Client: The target is a glutathione transferase from Mortierellaceae: MALPVPTQASSEVLSKAIRDATNTKSTYKFLYFPLNGRGETIRNLLAYGNVDYEDVIADWPAMKKDTRFGCVPVLFETTASGTVLEFSESQAIERYLARKFGLLGSNEWEEHLVNEYVNSVDTTAGNALTKILFAPVETRNKSAEEFYKSQLAPWIQIHEGHLKANGGNGHYVGDKFSWADIKLSTAINVLLTMVPKGLEKEIEALINPEATPNIWKVREAALAHPSLGEWLKSDKLVQYSVANKGFFKF

The starting binder is a nanobody: EVQLLESGGGLVQPGGSLRLSCAASGFTFEVYAMSWVRQAPGKGPEWVSGILDDDIFIYYARSVKGRFTISRDNSKNTLYLQMNSLRAEDTAVYYCARISPQDFLEGELGEDSYRGQGTLVTVSS

This is the structural model for those sequences.
């Protein structure tokens, strides 16, 4: 299996290719594992943009030397003119797609707030990864319960408050989708599906329509979106979620 | 506490086959990724193959792909390596190792790569 070869050109030439691709259809290849992981927000952003992409399954660790940072995910974009762009680092990939799909808010202040919320969500998702998914199975329930009480619960209240302050309309900023909304929806889905056995009631008490009505509205808005919602209900996303549970032994 | 006991090595002619086993104890076997690492005389360790406890996440070094098959039996806490079409360059001491999911995703060998004594495979005519 051969990866696309990035076009060797000056930054000015590549920047023009990006600008030209705003009004034309690009195709994408997304190099990652066949599971949710760090790739799930990227797939959700691609679905939101309703773009043509192929999942390329990483042959790991053999392909590690073929990546810019020795890691996945990696996104390849081929523009209509044949320019091949390579993007690495999950949050950088997300930000590129968010800009391309108009998901950075309506002004400079909203763009800053989107970045604040995305980074807050990314930090909490990373802590959940460490405290729950990567925790040794023998100590996972204790670690997860501690995370739910000491880190997640106050964080949920803070974000519920920010969503309420924006009018309780299902968005972090303004009245339109942003990268932060999609990032939150992604993180909440992982928290609700990657639950250690015996802790179902604990997570359900923290995140539900009555306790967190505004977070719930963000999730509902994602599910109602034409292309993103179709992806979120797809058999393929279910397959990735099953694989994710198998990989982490849930 | 963690114990890994490799077996099944021996002397075999080129083109032959061997099946290695790794008996695991002292941890919840089914929840960890497992791997085989080998060390030829006078050389550094070489990662051979890795497996999580489903069929989706099975990986091989390019030098053994198509000839070796990694498998596991979680009911017996045992990891296997079926080695076919053996070559002289496969001569090494073979070790099994426990790998965390994080180390597996990052392409690392893990801290526990050499917990057991290993089992010697000699391919000689």
């Amino acid at each position: 299996m051969a990866l696309p070869v990035p076009t060797q050109a000056s930054s000015e030439v590549l920047s023009k290719a990006i600008r030209d691709a705003t009004n034309t259809k690009s195709t994408y290849k997304f190099l990652y594992f066949p599971l949710n992981g760090r790739g799930e927000t990227i797939r959700n952003l691609l679905a939101y943009g309703n773009v043509d992409y192929e999942d390329v399954i990483a042959d790991w660790p053999a392909m590690k030397k073929d990546t810019r940072f020795g890691c996945v995910p990696v996104l390849f974009e081929t523009t209509a003119s044949g320019t091949v762009l390579e993007f690495s680092e999950s949050q950088a990939i997300e930000r590129y797609l968010a800009r391309k799909f108009g998901l950075l808010g309506s002004n400079e202040w909203e763009e800053h707030l989107v970045n604040e919320y995305v980074n807050s969500v990314d930090t909490t998702a990373g802590n959940a990864l460490t405290k729950i998914l990567f925790a040794p199975v023998e100590t996972r329930n204790k670690s997860a319960e501690e995370f739910y009480k000491s880190q997640l619960a106050p964080w949920i209240q803070i974000h519920e408050g920010h969503l309420k302050a924006n009018g309780g309309n299902g968005h972090y900023v303004g009245d339109k989708f942003s990268w932060a909304d999609i990032k939150l929806s992604t993180a909440i889905n992982v928290l609700l599906t990657m639950v250690p056995k015996g802790l179902e009631k604990e997570i359900e008490a923290l995140i539900n329509p009555e306790a967190t009505p505004n977070i719930w509205k963000v999730r509902e808005a994602a599910l109602a979106h034409p292309s993103l919602g179709e992806w979120l209900k797809s058999d393929k996303l279910v397959q990735y979620s099953v694989a994710n549970k198998g990989f982490f032994k849930f | 506490e963690v114990q890994l006991l490799e077996s099944g090595g021996g002397l075999v002619q080129p083109g032959g086959s061997l099946r290695l086993s790794c008996a695991a104890s002292g941890f919840t076997f089914e929840v960890y990724a497992m791997s085989w690492v080998r060390q030829a005389p006078g050389k550094g360790p070489e990662w051979v193959s890795g497996i999580l406890d489903d069929d989706i996440f099975i990986y091989y070094a390019r030098s053994v792909k198509g000839r070796f098959t990694i498998s596991r039996d979680n009911s017996k806490n045992t990891l296997y390596l079926q080695m076919n079409s053996l070559r002289a360059e496969d001569t090494a001491v073979y070790y099994c190792a426990r790998i965390s999911p994080q180390d597996f995703l990052e392409g690392e060998l893990g801290e526990d790569s050499y917990r057991g004594q290993g089992t010697l495979v000699t391919v000689s005519s």

How does it sit on the target?

Consultant: The structures and all effects on binding are computed, not measured. Numbering runs sequentially along each chain, without an antibody scheme.

In the binder's CDR2 loop, L52 and F57 rest against target F247, with F57 also reaching P34, L35 and A243. In CDR3, P101, F104 and L105 lie against a patch of target phenylalanines: F33, F134, F247 and F248. CDR1's V31 meets target V137 and K249, and several salt bridges add polar contact.

Client: What happens with L52I and P101I together?

Consultant: Predicted affinity increases, and this variant becomes the baseline. Binder I52 keeps target F247 and adds packing and a backbone hydrogen bond with K249. I101 meets target F134, F247 and F248, as proline does. Elsewhere, binder E30 gains a backbone hydrogen bond to K249, while binder R72 brings a like charge near it, and binder E106 and E108 lose their links to target K64. The isoleucines may fit this aromatic surface better, but neither can be credited alone.

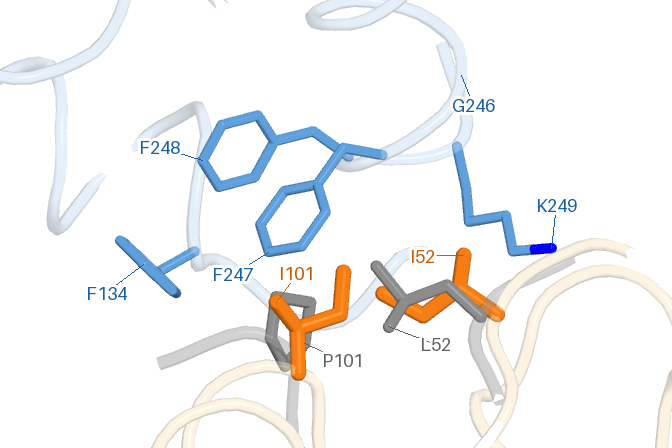
L52I and P101I, with old side chains gray, new ones orange, and target residues including F134, F247 and K249 blue. These views use one predicted model apiece and draw its polar contacts as dashes; the text goes by what most predictions agree on, which may be fewer bonds.

Client: And V31D, in CDR1?

Consultant: It is predicted to boost binding, so it joins the baseline. Both valine and aspartate lie against target V137, so the contacts don't explain the gain. Possibly the negative charge suits nearby target K249, though no salt bridge appears.

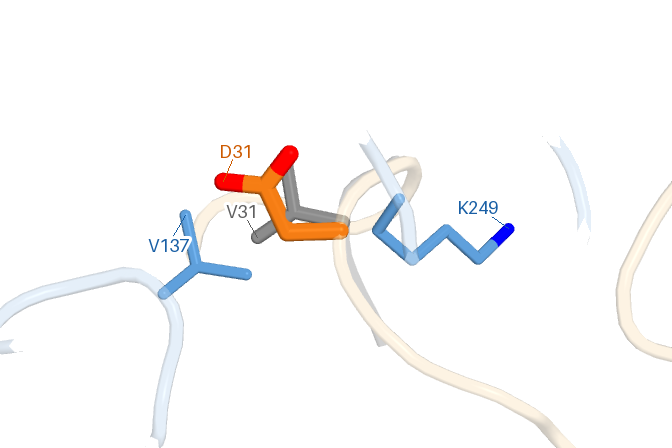
V31D beside target V137 and K249.

Client: What about Y59D, in CDR2?

Consultant: Predicted binding is greatly reduced. The tyrosine lies against target F33 and W60. Aspartate contacts W60 and P61 and hydrogen-bonds to the W60 backbone, but loses F33 and sits near the target's own D59. Binder F57 also loses target P34. Charge repulsion and lost aromatic packing probably outweigh the new bond.

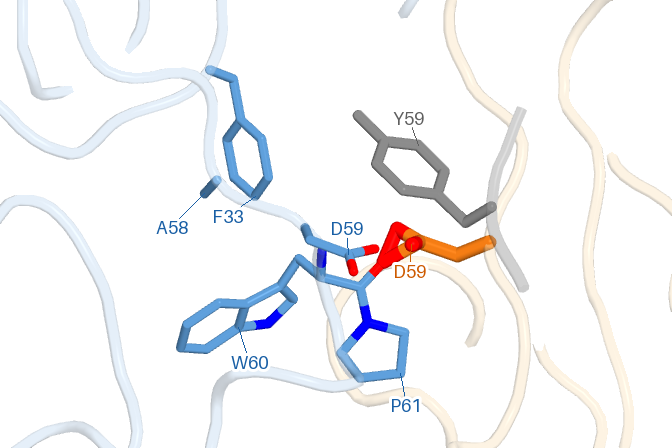
Y59D with target F33, D59, W60 and P61.

Client: How does Y32Q with I101M fare?

Consultant: Predicted affinity decreases. In CDR1, Y32 hydrogen-bonds to target E138, which glutamine only grazes. M101 keeps target F134 and F247 but trades F248 for K249. Either loss could matter, and new packing by binder I56 and K65 apparently doesn't compensate.

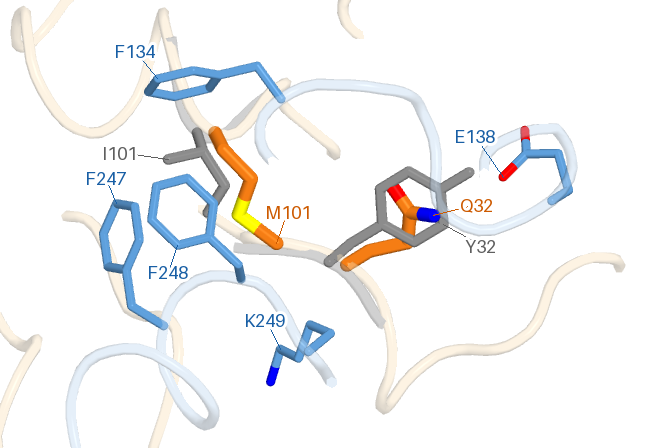
Y32Q and I101M with target F134, E138, F247, F248 and K249.

Client: And A33K with L105V?

Consultant: The pair is predicted to diminish binding sharply. CDR1 position 33 hardly reaches the target with either residue. V105 retains the backbone hydrogen bond to target W60 and contact with F247, but loses F33 and F134. Valine is probably too short to span those rings, though lysine near target K249 may also cost something.

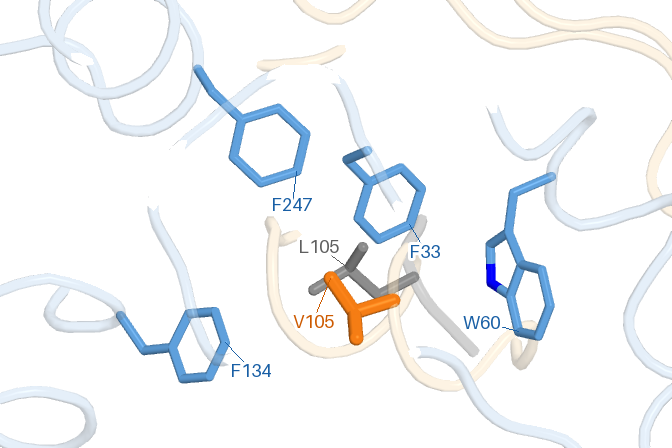
L105V among target F33, W60, F134 and F247.

Client: What do A33P and Q102G do?

Consultant: Predicted binding is reduced. Binder position 33 loses its faint contact with target K249, while CDR3 position 102 skims target F134 before and after. These contacts explain little. Proline restricts a backbone and glycine loosens it, so altered loop shape is a plausible cause.

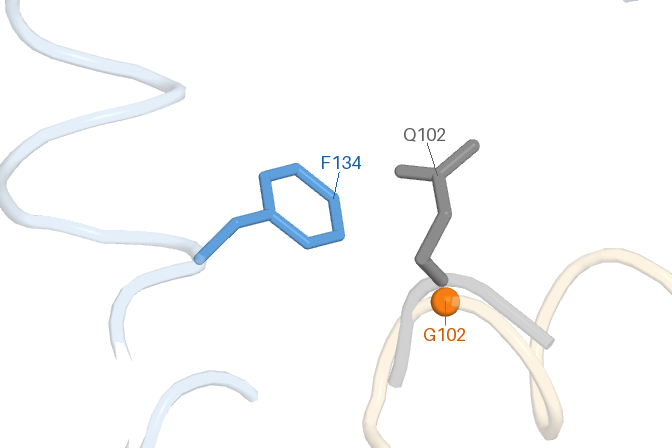
Q102G near target F134.

Client: Suppose F104M is combined with L105I?

Consultant: Predicted affinity decreases steeply, and the binder sits differently. Binder position 104 leaves target F247 for P34 and A243. Position 105 gives up three phenylalanines and its bond to target W60, meeting target D59 instead. Both replacements are hydrophobic, which suggests that this patch also demands a particular shape.

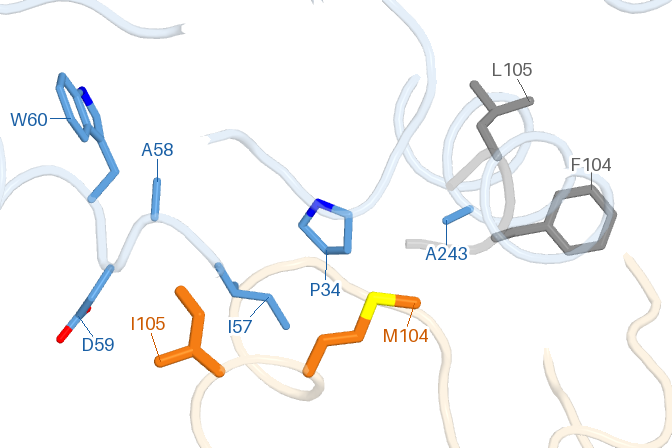
F104M and L105I near target P34, D59 and A243, with the old binder laid onto the new pose.

Client: What about G107L, in CDR3?

Consultant: It is predicted to diminish binding. Leucine packs against target P61, which glycine only brushes, but binder L105 loses its backbone hydrogen bond to target W60. Making room for the side chain may shift the loop, costing more than the added contact earns.

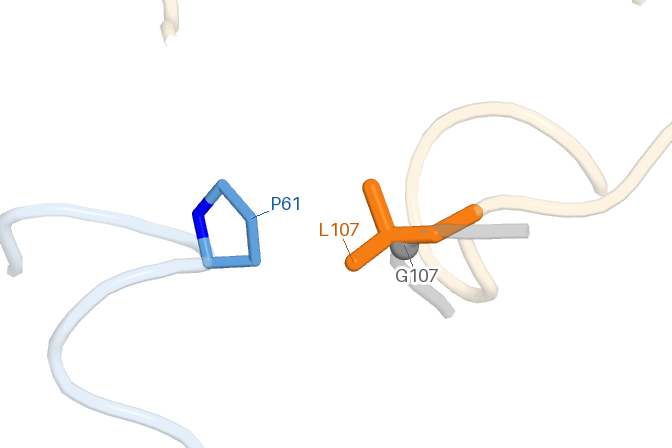
G107L beside target P61.

Client: And I52E?

Consultant: Predicted binding is greatly reduced, and the binder cannot be placed reliably. In the baseline, I52 rests on target F247 and has a backbone hydrogen bond with K249. Glutamate would probably have to shed water to sit against that ring, which is costly for a charged group.

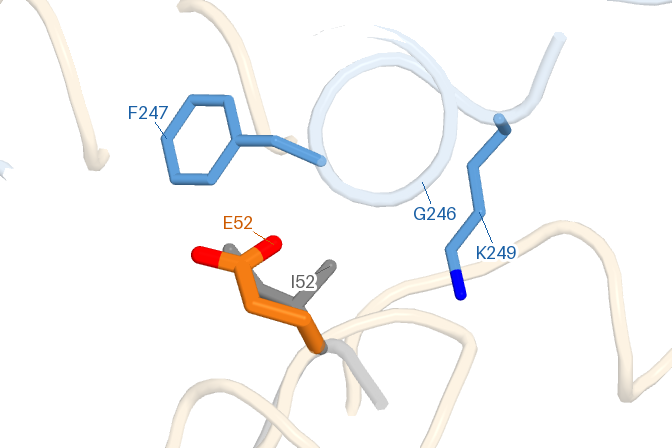
I52E laid onto the baseline pose, near target G246, F247 and K249.

Client: How about I52L with F57L?

Consultant: Predicted affinity decreases greatly, with no dependable pose to inspect. Leucine at binder position 52 is compatible with a pose in the starting design, so suspicion falls on losing the F57 ring, which spans target P34, L35, A243 and F247. Still, the pair doesn't separate the two effects.

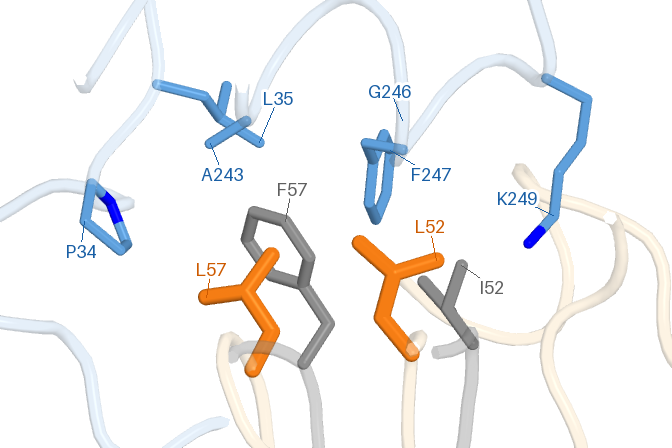
I52L and F57L with target P34, L35, A243, F247 and K249.

Client: And I52L with Q102G?

Consultant: Predicted binding is strongly reduced. The contacts don't show why: L52 keeps target F247 and the K249 bond, and G102 still skims target F134. Q102G costs less when paired with A33P, hinting that isoleucine's branching near the backbone suits position 52, though neither edit is isolated.

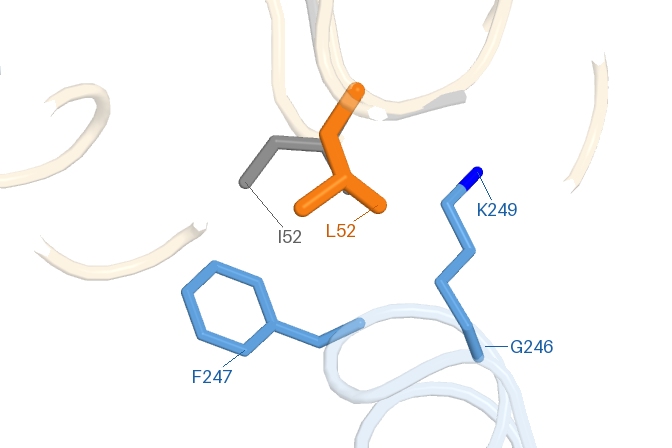
I52L beside target G246, F247 and K249.

Client: What does F57E do?

Consultant: It is predicted to diminish binding severely, leaving the placement uncertain. The phenylalanine covers a nonpolar surface formed by target P34, L35, A243 and F247, whose side chains probably offer a carboxylate no partner.

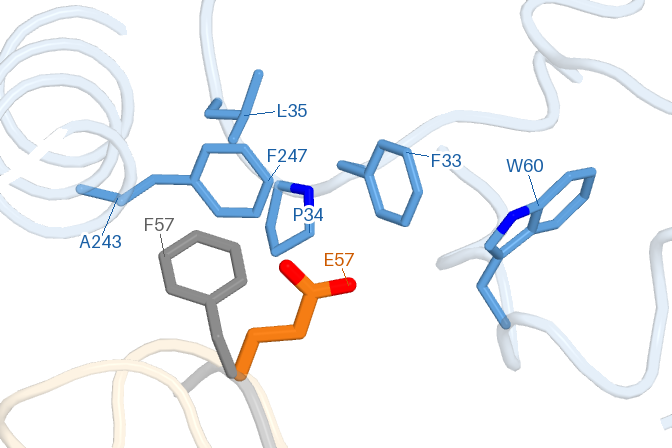
F57E laid onto the baseline pose, near target P34, L35, A243 and F247.

Client: What about D31K with Y32H?

Consultant: Predicted affinity decreases. K31 still meets target V137, H32 still hydrogen-bonds to target E138, and the binder gains contacts with target D59 and K64. The contacts therefore don't account for the drop. Reversing the charge near target K249 might, which would fit the V31D result, but histidine could contribute.

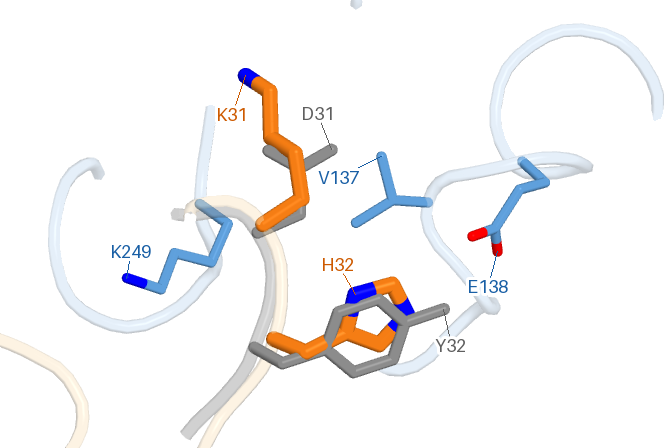
D31K and Y32H with target V137, E138 and K249.

Client: How do I52T and I56L fare?

Consultant: Predicted binding is much reduced, and no trustworthy pose emerges. Threonine keeps isoleucine's branching but is smaller and polar, so it may cover target F247 poorly. I56, also in CDR2, only grazes target P34 and A243, though its edit cannot be excluded as a cause.

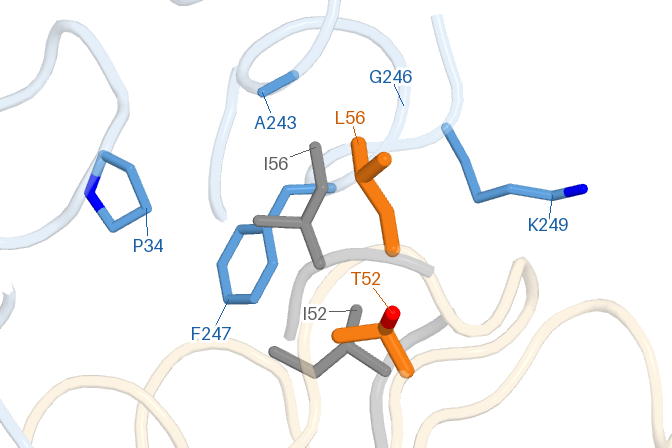
I52T and I56L with target P34, A243, F247 and K249.

Client: And D31L with Y59K?

Consultant: Predicted affinity decreases sharply, and the binder's position is unresolved. The pair removes both the negative charge beside target V137 and the ring against target F33 and W60. Since Y59D also fares badly, the ring may matter more there than either charge.

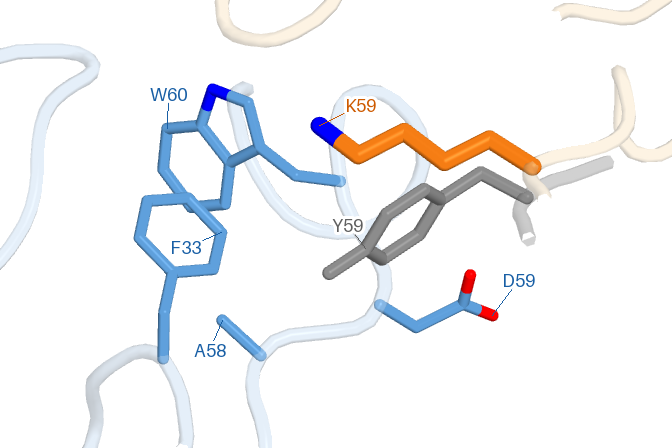
Y59K near target F33, D59 and W60.

Client: What happens with F57V?

Consultant: Predicted binding is greatly reduced, again without a reliable pose. Valine is nonpolar but probably too small to bridge from target P34 and L35 to A243 and F247. Together with the glutamate and leucine variants, this suggests a need for a broad aromatic side chain.

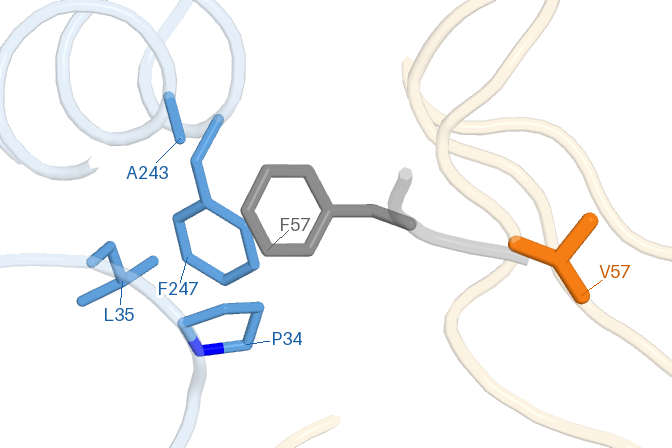
F57V laid onto the baseline pose, near target P34, L35, A243 and F247.

Client: Which design comes out best overall?

Consultant: The baseline carrying V31D, L52I and P101I: EVQLLESGGGLVQPGGSLRLSCAASGFTFEDYAMSWVRQAPGKGPEWVSGIIDDDIFIYYARSVKGRFTISRDNSKNTLYLQMNSLRAEDTAVYYCARISIQDFLEGELGEDSYRGQGTLVTVSS

Its predicted binding is greatly improved over the start, and its modelled interface is moderately confident.

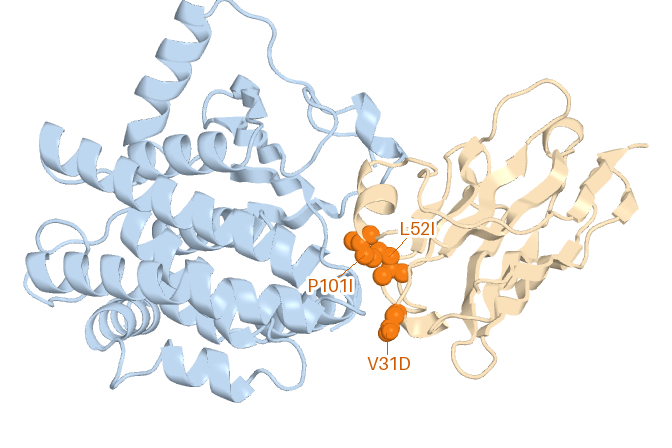
The final complex, with the target pale blue, the binder pale orange, and the V31D, L52I and P101I side chains as orange spheres.

Client: So what does this target want from a binder?

Consultant: The predictions favor closely fitted hydrophobic side chains around target F247 and the neighboring rings. On the binder, that means isoleucines at 52 and 101, aromatic rings at 57 and 59, and F104 alongside L105, with its backbone bond to target W60. The evidence for 101, 104 and 105 comes only from paired edits. At the edge, the predictions favor binder D31 near target V137 and K249, and retaining Y32 opposite target E138.

They disfavor charges at binder positions 52, 57 and 59, smaller side chains at 57 and probably 105, and bulk in place of G107. Even swaps between similar hydrophobic residues deserve caution on this surface.